# Reshaping a minibinder against a Bacteroidia hemerythrin family protein

Target sequence: MIVKWTEELTVKNEKLDAEHQKWIQILNNFYEGLRDNKPKESLLELIQEMYDYTKYHFASEEEYMKSVNYPRLAEHQEKHRYFEGRIKEFYDRINDGKLVVSLEVTNFLKTWLINHIKGEDQQYSAHKG

Starting binder, 63 residues: MSPEEVRRKFDEARAEAYAAFDAGDYKRMFRIMERHPIENDDSPLRALIFDLVEELMERQAQQ

This is the structural model for those sequences.
């Protein structure tokens, strides 16, 4: 397990916190698959699951930000599209044999996810609509 | 692979990983298996390398 949920990650919203915890679980599952030397096809299924869940979760966050009239929604959405694109790029390059699934890929996903929750997501959490 | 060879290969990877970590060269650290490949997918060596990387990730996060 390379990411642990801690209370400092809360955005003070039960639904979004539960989604962040599920998101972390999917990342940890991918890491454990890599650690256990799972075949490429199994790792690609986990990356696909991460991509699908990321899109679902970002839609939930953007819906929440709209509901509270968050003024920097468009800027936040830009960061969401960036990460979605990076996950798809990793999938495509690994599937095409142009990138080996690695600890560097894992660290990118972990670092972006945690920094986003601790940074940008805290901003919409602190907003008074 | 013998226990002695596993330890030797692990010690070499560990020394490079700590050096990369201490220098802040995290890209080099996360690519450790490119320079220290695990021949025949030796599970004991793989587990040791992943344990090492997990420890260093945790230390990095605490900085």
């Amino acid at each position: 397990m390379i990411v642990k949920w801690t209370e400092e990650l809360t955005v003070k919203n039960e639904k979004l916190d539960a989604e962040h915890q599920k998101w972390i679980q999917i990342l940890n599952n991918f890491y454990e698959g890599l650690r256990d030397n799972k075949p490429k096809e199994s790792l690609l299924e986990l990356i696909q699951e991460m991509y699908d869940y990321t899109k679902y979760h970002f839609a939930s966050e953007e819906e929440y930000m709209k509901s509270v009239n968050y003024p920097r929604l468009a800027e936040h959405q830009e960061k969401h599209r960036y990460f979605e694109g990076r996950i798809k790029e990793f999938y495509d390059r690994i599937n095409d044999g142009k990138l080996v699934v690695s600890l560097e890929v894992t660290n990118f996903l972990k670092t972006w996810l945690i920094n986003h929750i601790k940074g940008e997501d805290q901003q919409y959490s602190a907003h008074k609509g | 692979m013998s226990p002695e060879e596993v330890r030797r290969k692990f010690d070499e990877a560990r020394a490079e990983a700590y050096a990369a970590f201490d220098a802040g060269d995290y890209k080099r650290m996360f690519r450790i298996m490119e320079r220290h490949p695990i021949e025949n997918d030796d599970s004991p060596l793989r587990a040791l390398i992943f344990d090492l990387v997990e420890e260093l990730m945790e230390r990095q996060a605490q900085q």

The site on this hemerythrin family protein spanned two helical stretches, Tyr31 to Arg35 and Leu103 to Lys110, together with the loop residues Met1, Ile2, Asn37 and Ser102. The binder met it with helices 2 and 3. Nothing here was measured: the complexes were predicted, and every effect on binding was judged from those models. Each trial was built on and compared with the baseline, the best design up to that point.

## Helix 3 beside the target's Tyr31 and Arg35

In trial 1, E54F came out behind the starting design in the prediction. The binder's Glu54 had hydrogen-bonded to the target's Tyr31, rested against it and formed a salt bridge with the target's Arg35. Phenylalanine offers neither a charge nor a hydrogen-bonding group, which may explain why the variant could not be placed reliably on the target.

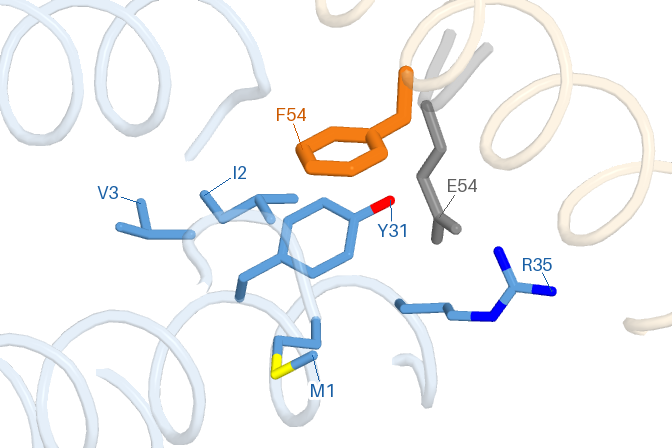
E54F laid onto the earlier pose near target Tyr31 and Arg35, with the old side chain gray, the new one orange and target residues blue. These views use one predicted model apiece and draw its polar contacts as dashes; only those that persist from model to model count as bonds in the text.

Trial 2, K27E + F30L + D51Q + E54I, fell far behind in the prediction, again with no dependable pose. The swaps removed both binder carboxylates paired with the target's Arg35, shrank the ring that lay on its Leu103, Glu104 and Asn107, and put an acid near Glu104. Any of these could have contributed.

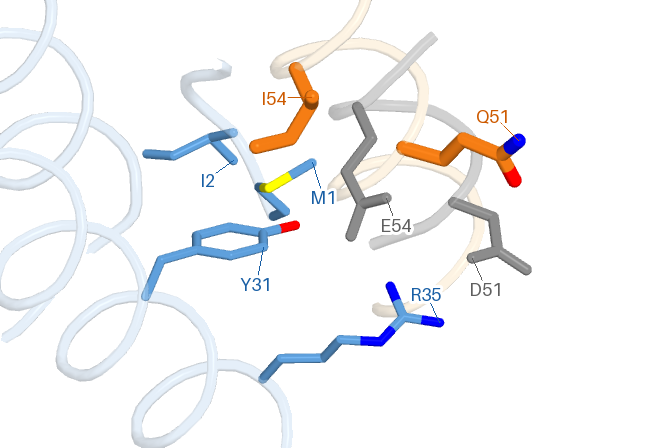
E54I and D51Q laid onto the earlier pose, beside target Tyr31 and Arg35.

## Helix 2 against the target's Ser102, Leu103 and Glu104

With E34D + P37L + E58D in trial 3, the modelled interaction became much stronger. None of the old residues had touched the target consistently. The new Asp34 nestled against the target's Ser102 and Leu103 and hydrogen-bonded to the backbone of Leu103 and Glu104, while the new Leu37 leaned on Leu103. Asp58 made no lasting contact, but the binder's Arg46 gained a hydrogen bond to the target's Asn37.

Aspartate suits the start of a helix, where backbone NH groups lack partners, and this may have outweighed the nearby negative charge of Glu104. Leucine supplied a nonpolar neighbor for Leu103. No swap was tested alone, so the credit belonged to the set, and all three entered the baseline.

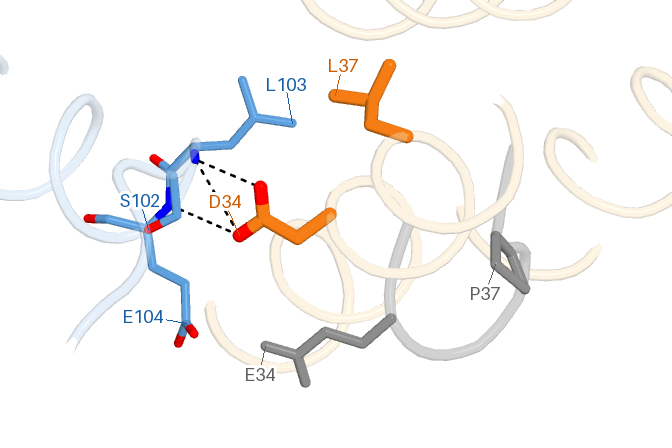
E34D and P37L at target Ser102, Leu103 and Glu104, with the old binder laid onto the new pose.

K27R, in trial 4, left the modelled interaction essentially unchanged. The binder's lysine had only grazed the target's Glu104, and arginine did the same, as might be expected when one long cation replaces another at the rim. Lys27 stayed.

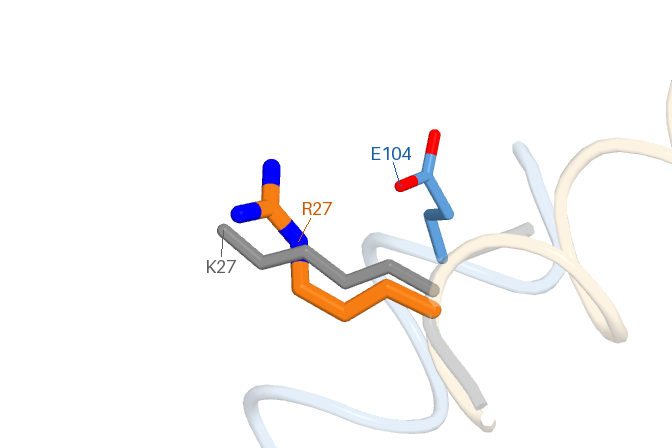
K27R near target Glu104.

## The binder's Arg46, Phe30 and Phe50

Trial 5 tested R46L, and the modelled interaction weakened. The binder's Arg46 had reached the backbone of the target's Leu34 with a hydrogen bond, and had both bonded to and lain against its Asn37. Leucine kept no stable contact, presumably because it is shorter and has no side-chain donor for these polar groups.

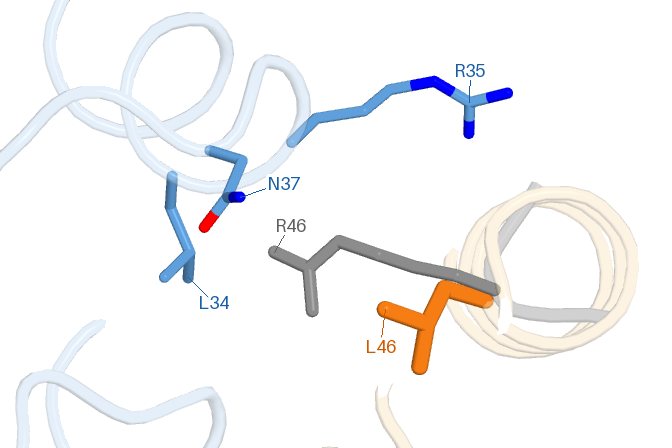
R46L beside target Leu34, Arg35 and Asn37.

F30Q came out behind in the prediction in trial 6. The binder's Phe30 had covered the target's Leu103, Glu104 and Asn107, whereas glutamine touched only Asn107, to which it made a hydrogen bond. The neighboring binder residue Arg31 also lost its packing and salt bridge with Glu104. The new bond apparently did not repay the loss of a broad nonpolar surface.

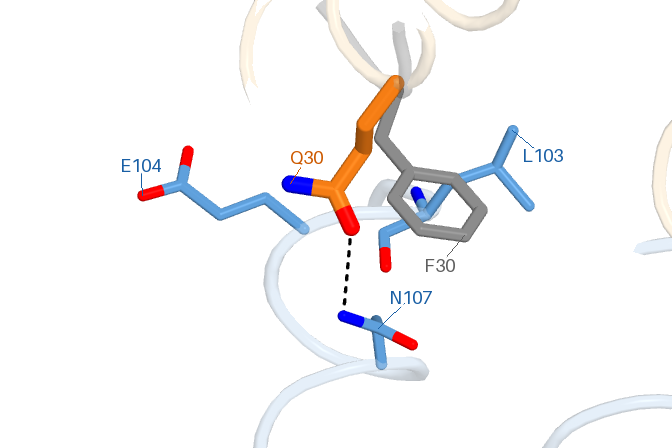
F30Q against target Leu103, Glu104 and Asn107.

In trial 7, F30L + R46K + F50L made the modelled interaction much weaker. Each swap preserved the general character of a binder side chain but reached less of the target. Leu30 lost Glu104, Lys46 held Asn37 but missed the Leu34 backbone, and Leu50 kept Arg35 and Leu103 while giving up Tyr31 and Leu34. The binder's Met57 also left the target's Ile2. Several modest losses probably added up.

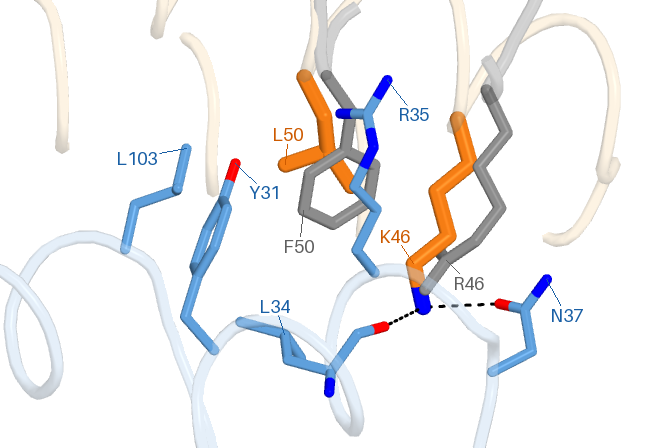
F50L and R46K among target Tyr31, Leu34, Arg35, Asn37 and Leu103.

Trial 8 took F50L alone, and it too finished behind the baseline in the prediction, though by less. Where the binder's Phe50 had spanned the target's Tyr31, Leu34, Arg35 and Leu103, leucine met only Arg35. The binder's Gln60 gained a hydrogen bond to the target's Asn107, but Arg31 let go of Glu104 and Arg46 lost its bond to Asn37. Being hydrophobic seemed insufficient here without the breadth of the ring.

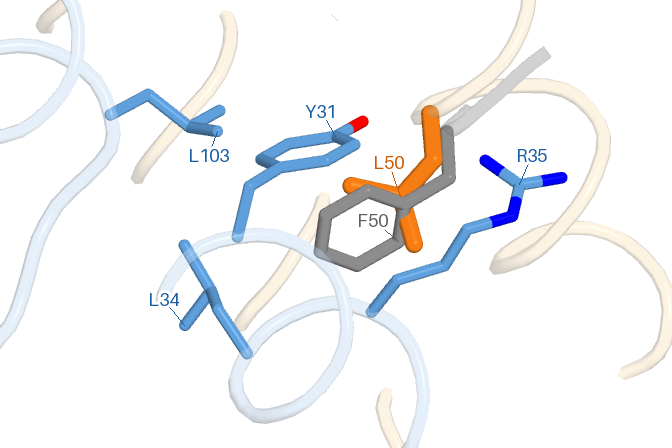
F50L facing target Tyr31, Leu34, Arg35 and Leu103.

The prediction put L37E + R46L + F50L, trial 9, far behind, and no trustworthy arrangement of the complex emerged. R46L and F50L had each been unfavorable alone. L37E additionally put a charge where the binder had offered a nonpolar partner to the target's Leu103, although its own cost could not be separated.

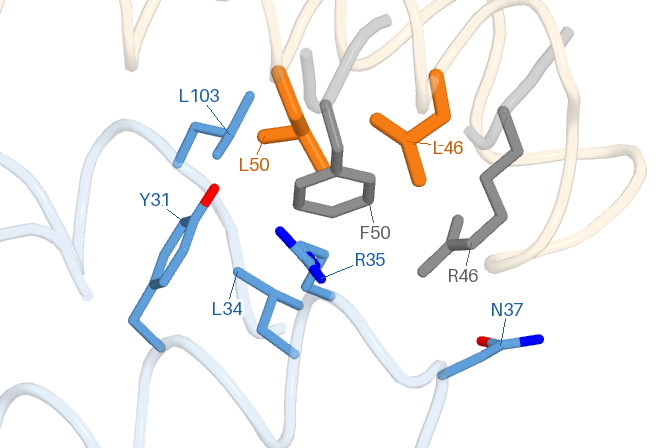
F50L and R46L laid onto the earlier pose, near target Tyr31, Leu34, Arg35, Asn37 and Leu103.

Trial 10 combined D34V + F50I + Q60N, and the modelled interaction weakened sharply, leaving the pose uncertain. Valine could not make the bonds that the binder's Asp34 had formed with the target backbone, and isoleucine removed the ring at position 50. The binder's Gln60 had merely brushed the target's Asn107, so the first two swaps were the likelier causes.

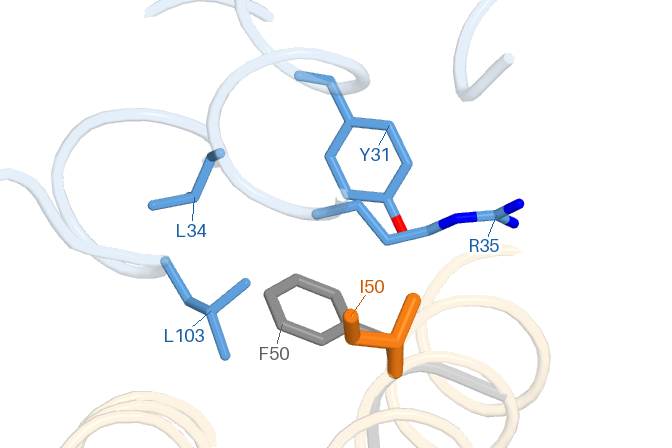
F50I laid onto the earlier pose, beside target Tyr31, Leu34, Arg35 and Leu103.

## Along the length of helix 3

A61D, in trial 11, came out ahead in the prediction. The binder's Ala61 had made no regular contact, but aspartate formed a salt bridge with the target's Lys110. This single swap appeared to extend the interface by pairing with a charge at its edge, without giving up an existing contact. Asp61 joined the baseline.

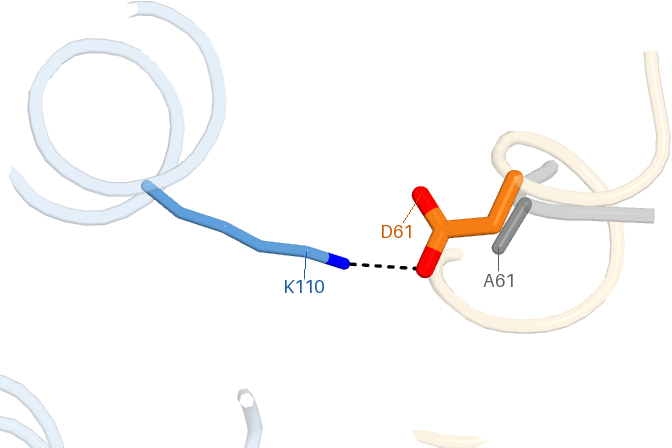
A61D beside target Lys110.

In trial 12, F50W left the modelled interaction much weaker. Tryptophan touched the same target residues as phenylalanine had, and the binder's Asp41 gained a hydrogen bond to the target's Asn37. On helix 2, however, Asp34 moved away from the target's Glu104 and lost its bond to that residue's backbone, and Arg31 stopped packing there. The larger ring may have shifted the binder's seating, although the contacts only partly explained so large a drop.

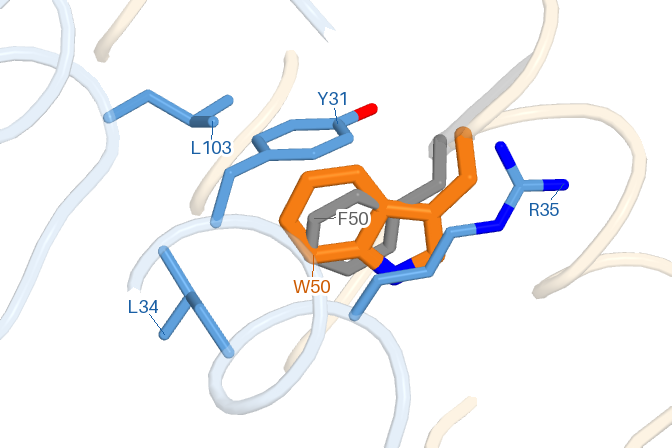
F50W among target Tyr31, Leu34, Arg35 and Leu103.

Trial 13, A47P, ran about level with the baseline in the prediction. The binder's Ala47 had no persistent partner, and proline only skimmed the target's Arg35. Proline often disrupts helices but is better tolerated near their beginning, which may have applied here. The swap was not kept.

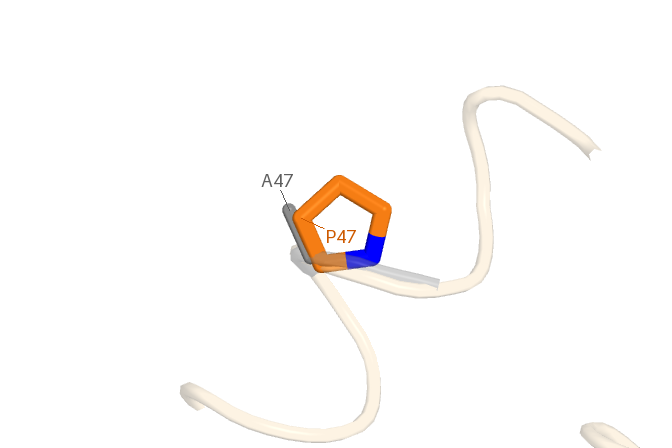
A47P, with no target residue close enough to be drawn.

## The margins and the face toward the target's Ile2

With M33L + R35T + I38R + I49T in trial 14, the modelled interaction grew stronger. The contacts did not explain why. Binder position 33 touched the target's Leu103 only faintly before and after, the other three positions stayed without steady partners, and the binder's Phe50 even lost its contact with Leu103. An effect on the binder's own shape was possible, but no swap could be singled out. All four were carried forward.

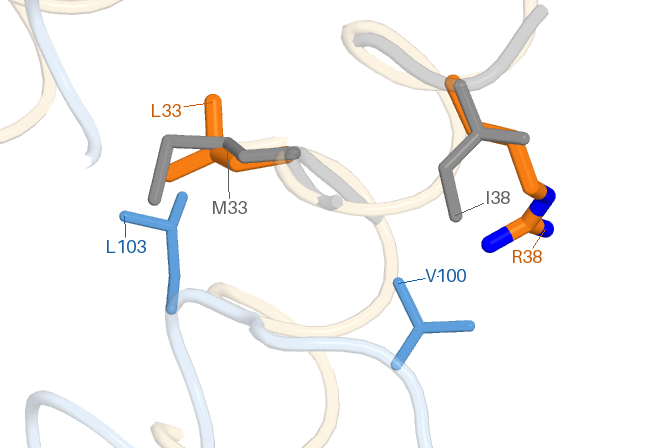
M33L and I38R near target Val100 and Leu103.

E54Q slipped behind the new baseline in the prediction in trial 15. Glutamine removed a like-charge approach to the target's Glu32, but also gave up the salt bridge to Arg35 and the contacts with Tyr31, bonding instead to the backbone of the target's Met1. The binder's Phe50 regained Leu103 and Val53 reached Tyr31, without making up the difference. Together with E54F, this suggested that the carboxylate itself mattered, since even a polar residue of similar size did not replace it.

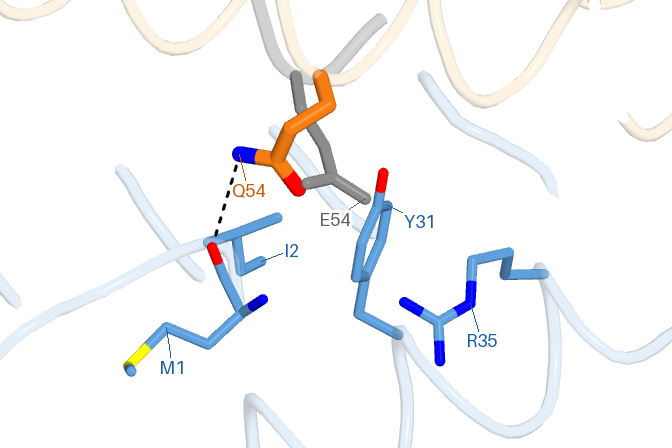
E54Q among target Met1, Ile2, Tyr31 and Arg35.

In trial 16, F30N + L37K + V53E + M57F came out far behind in the prediction and could not be positioned with confidence. The binder's Phe30, Leu37 and Val53 had all pressed on the target's Leu103, and each became polar or charged. Met57, which had lain against the target's Ile2 and Asn107, became a rigid ring. Stripping Leu103 of its nonpolar partners was a plausible cause, though the swaps were not separated.

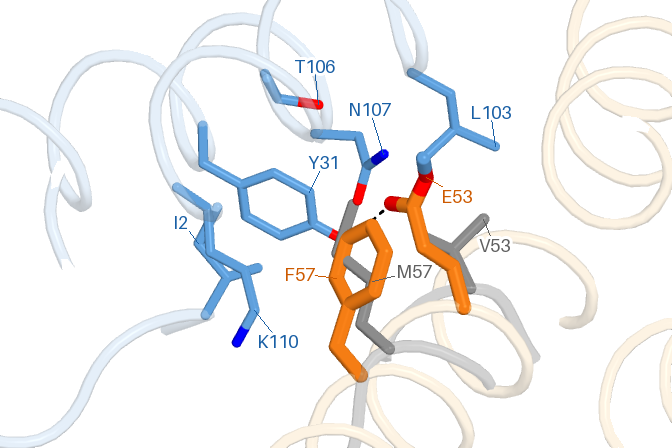
M57F and V53E near target Ile2, Tyr31, Leu103, Asn107 and Lys110.

## What this target wants from a binder

The best design was the baseline from trial 14, carrying M33L + E34D + R35T + P37L + I38R + I49T + E58D + A61D. It finished far ahead of the start in the prediction, with a confidently modelled interface.

Final binder: MSPEEVRRKFDEARAEAYAAFDAGDYKRMFRILDTHLRENDDSPLRALTFDLVEELMDRQDQQ

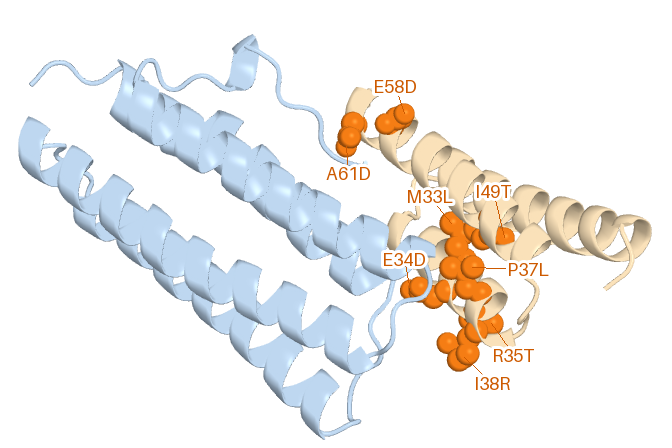
The final complex, with the target pale blue, the binder pale orange and side chains that differ from the start as orange spheres.

The predictions favored a nonpolar center. The binder's Phe30, Leu37 and Val53 gathered around the target's Leu103, Phe50 lay on its Tyr31, Leu34 and Arg35, and Met57 covered its Ile2 and Asn107. Single swaps supported both phenylalanines, with position 50 preferring that ring to a smaller leucine or a larger tryptophan.

Around this center, they favored polar groups with specific partners: Glu54 for the target's Tyr31 and Arg35, Asp61 for its Lys110, and Arg46 for its Asn37 and the backbone of Leu34 and Arg35. Asp34, bonded to the target backbone at Leu103 and Glu104, and Asp51, paired with the target's Arg35, fitted the same pattern, though neither was tested alone.

The changes to avoid, on these predictions, were resizing Phe50, neutralizing Glu54, replacing Arg46 with a nonpolar residue, and making the side chains around the target's Leu103 polar.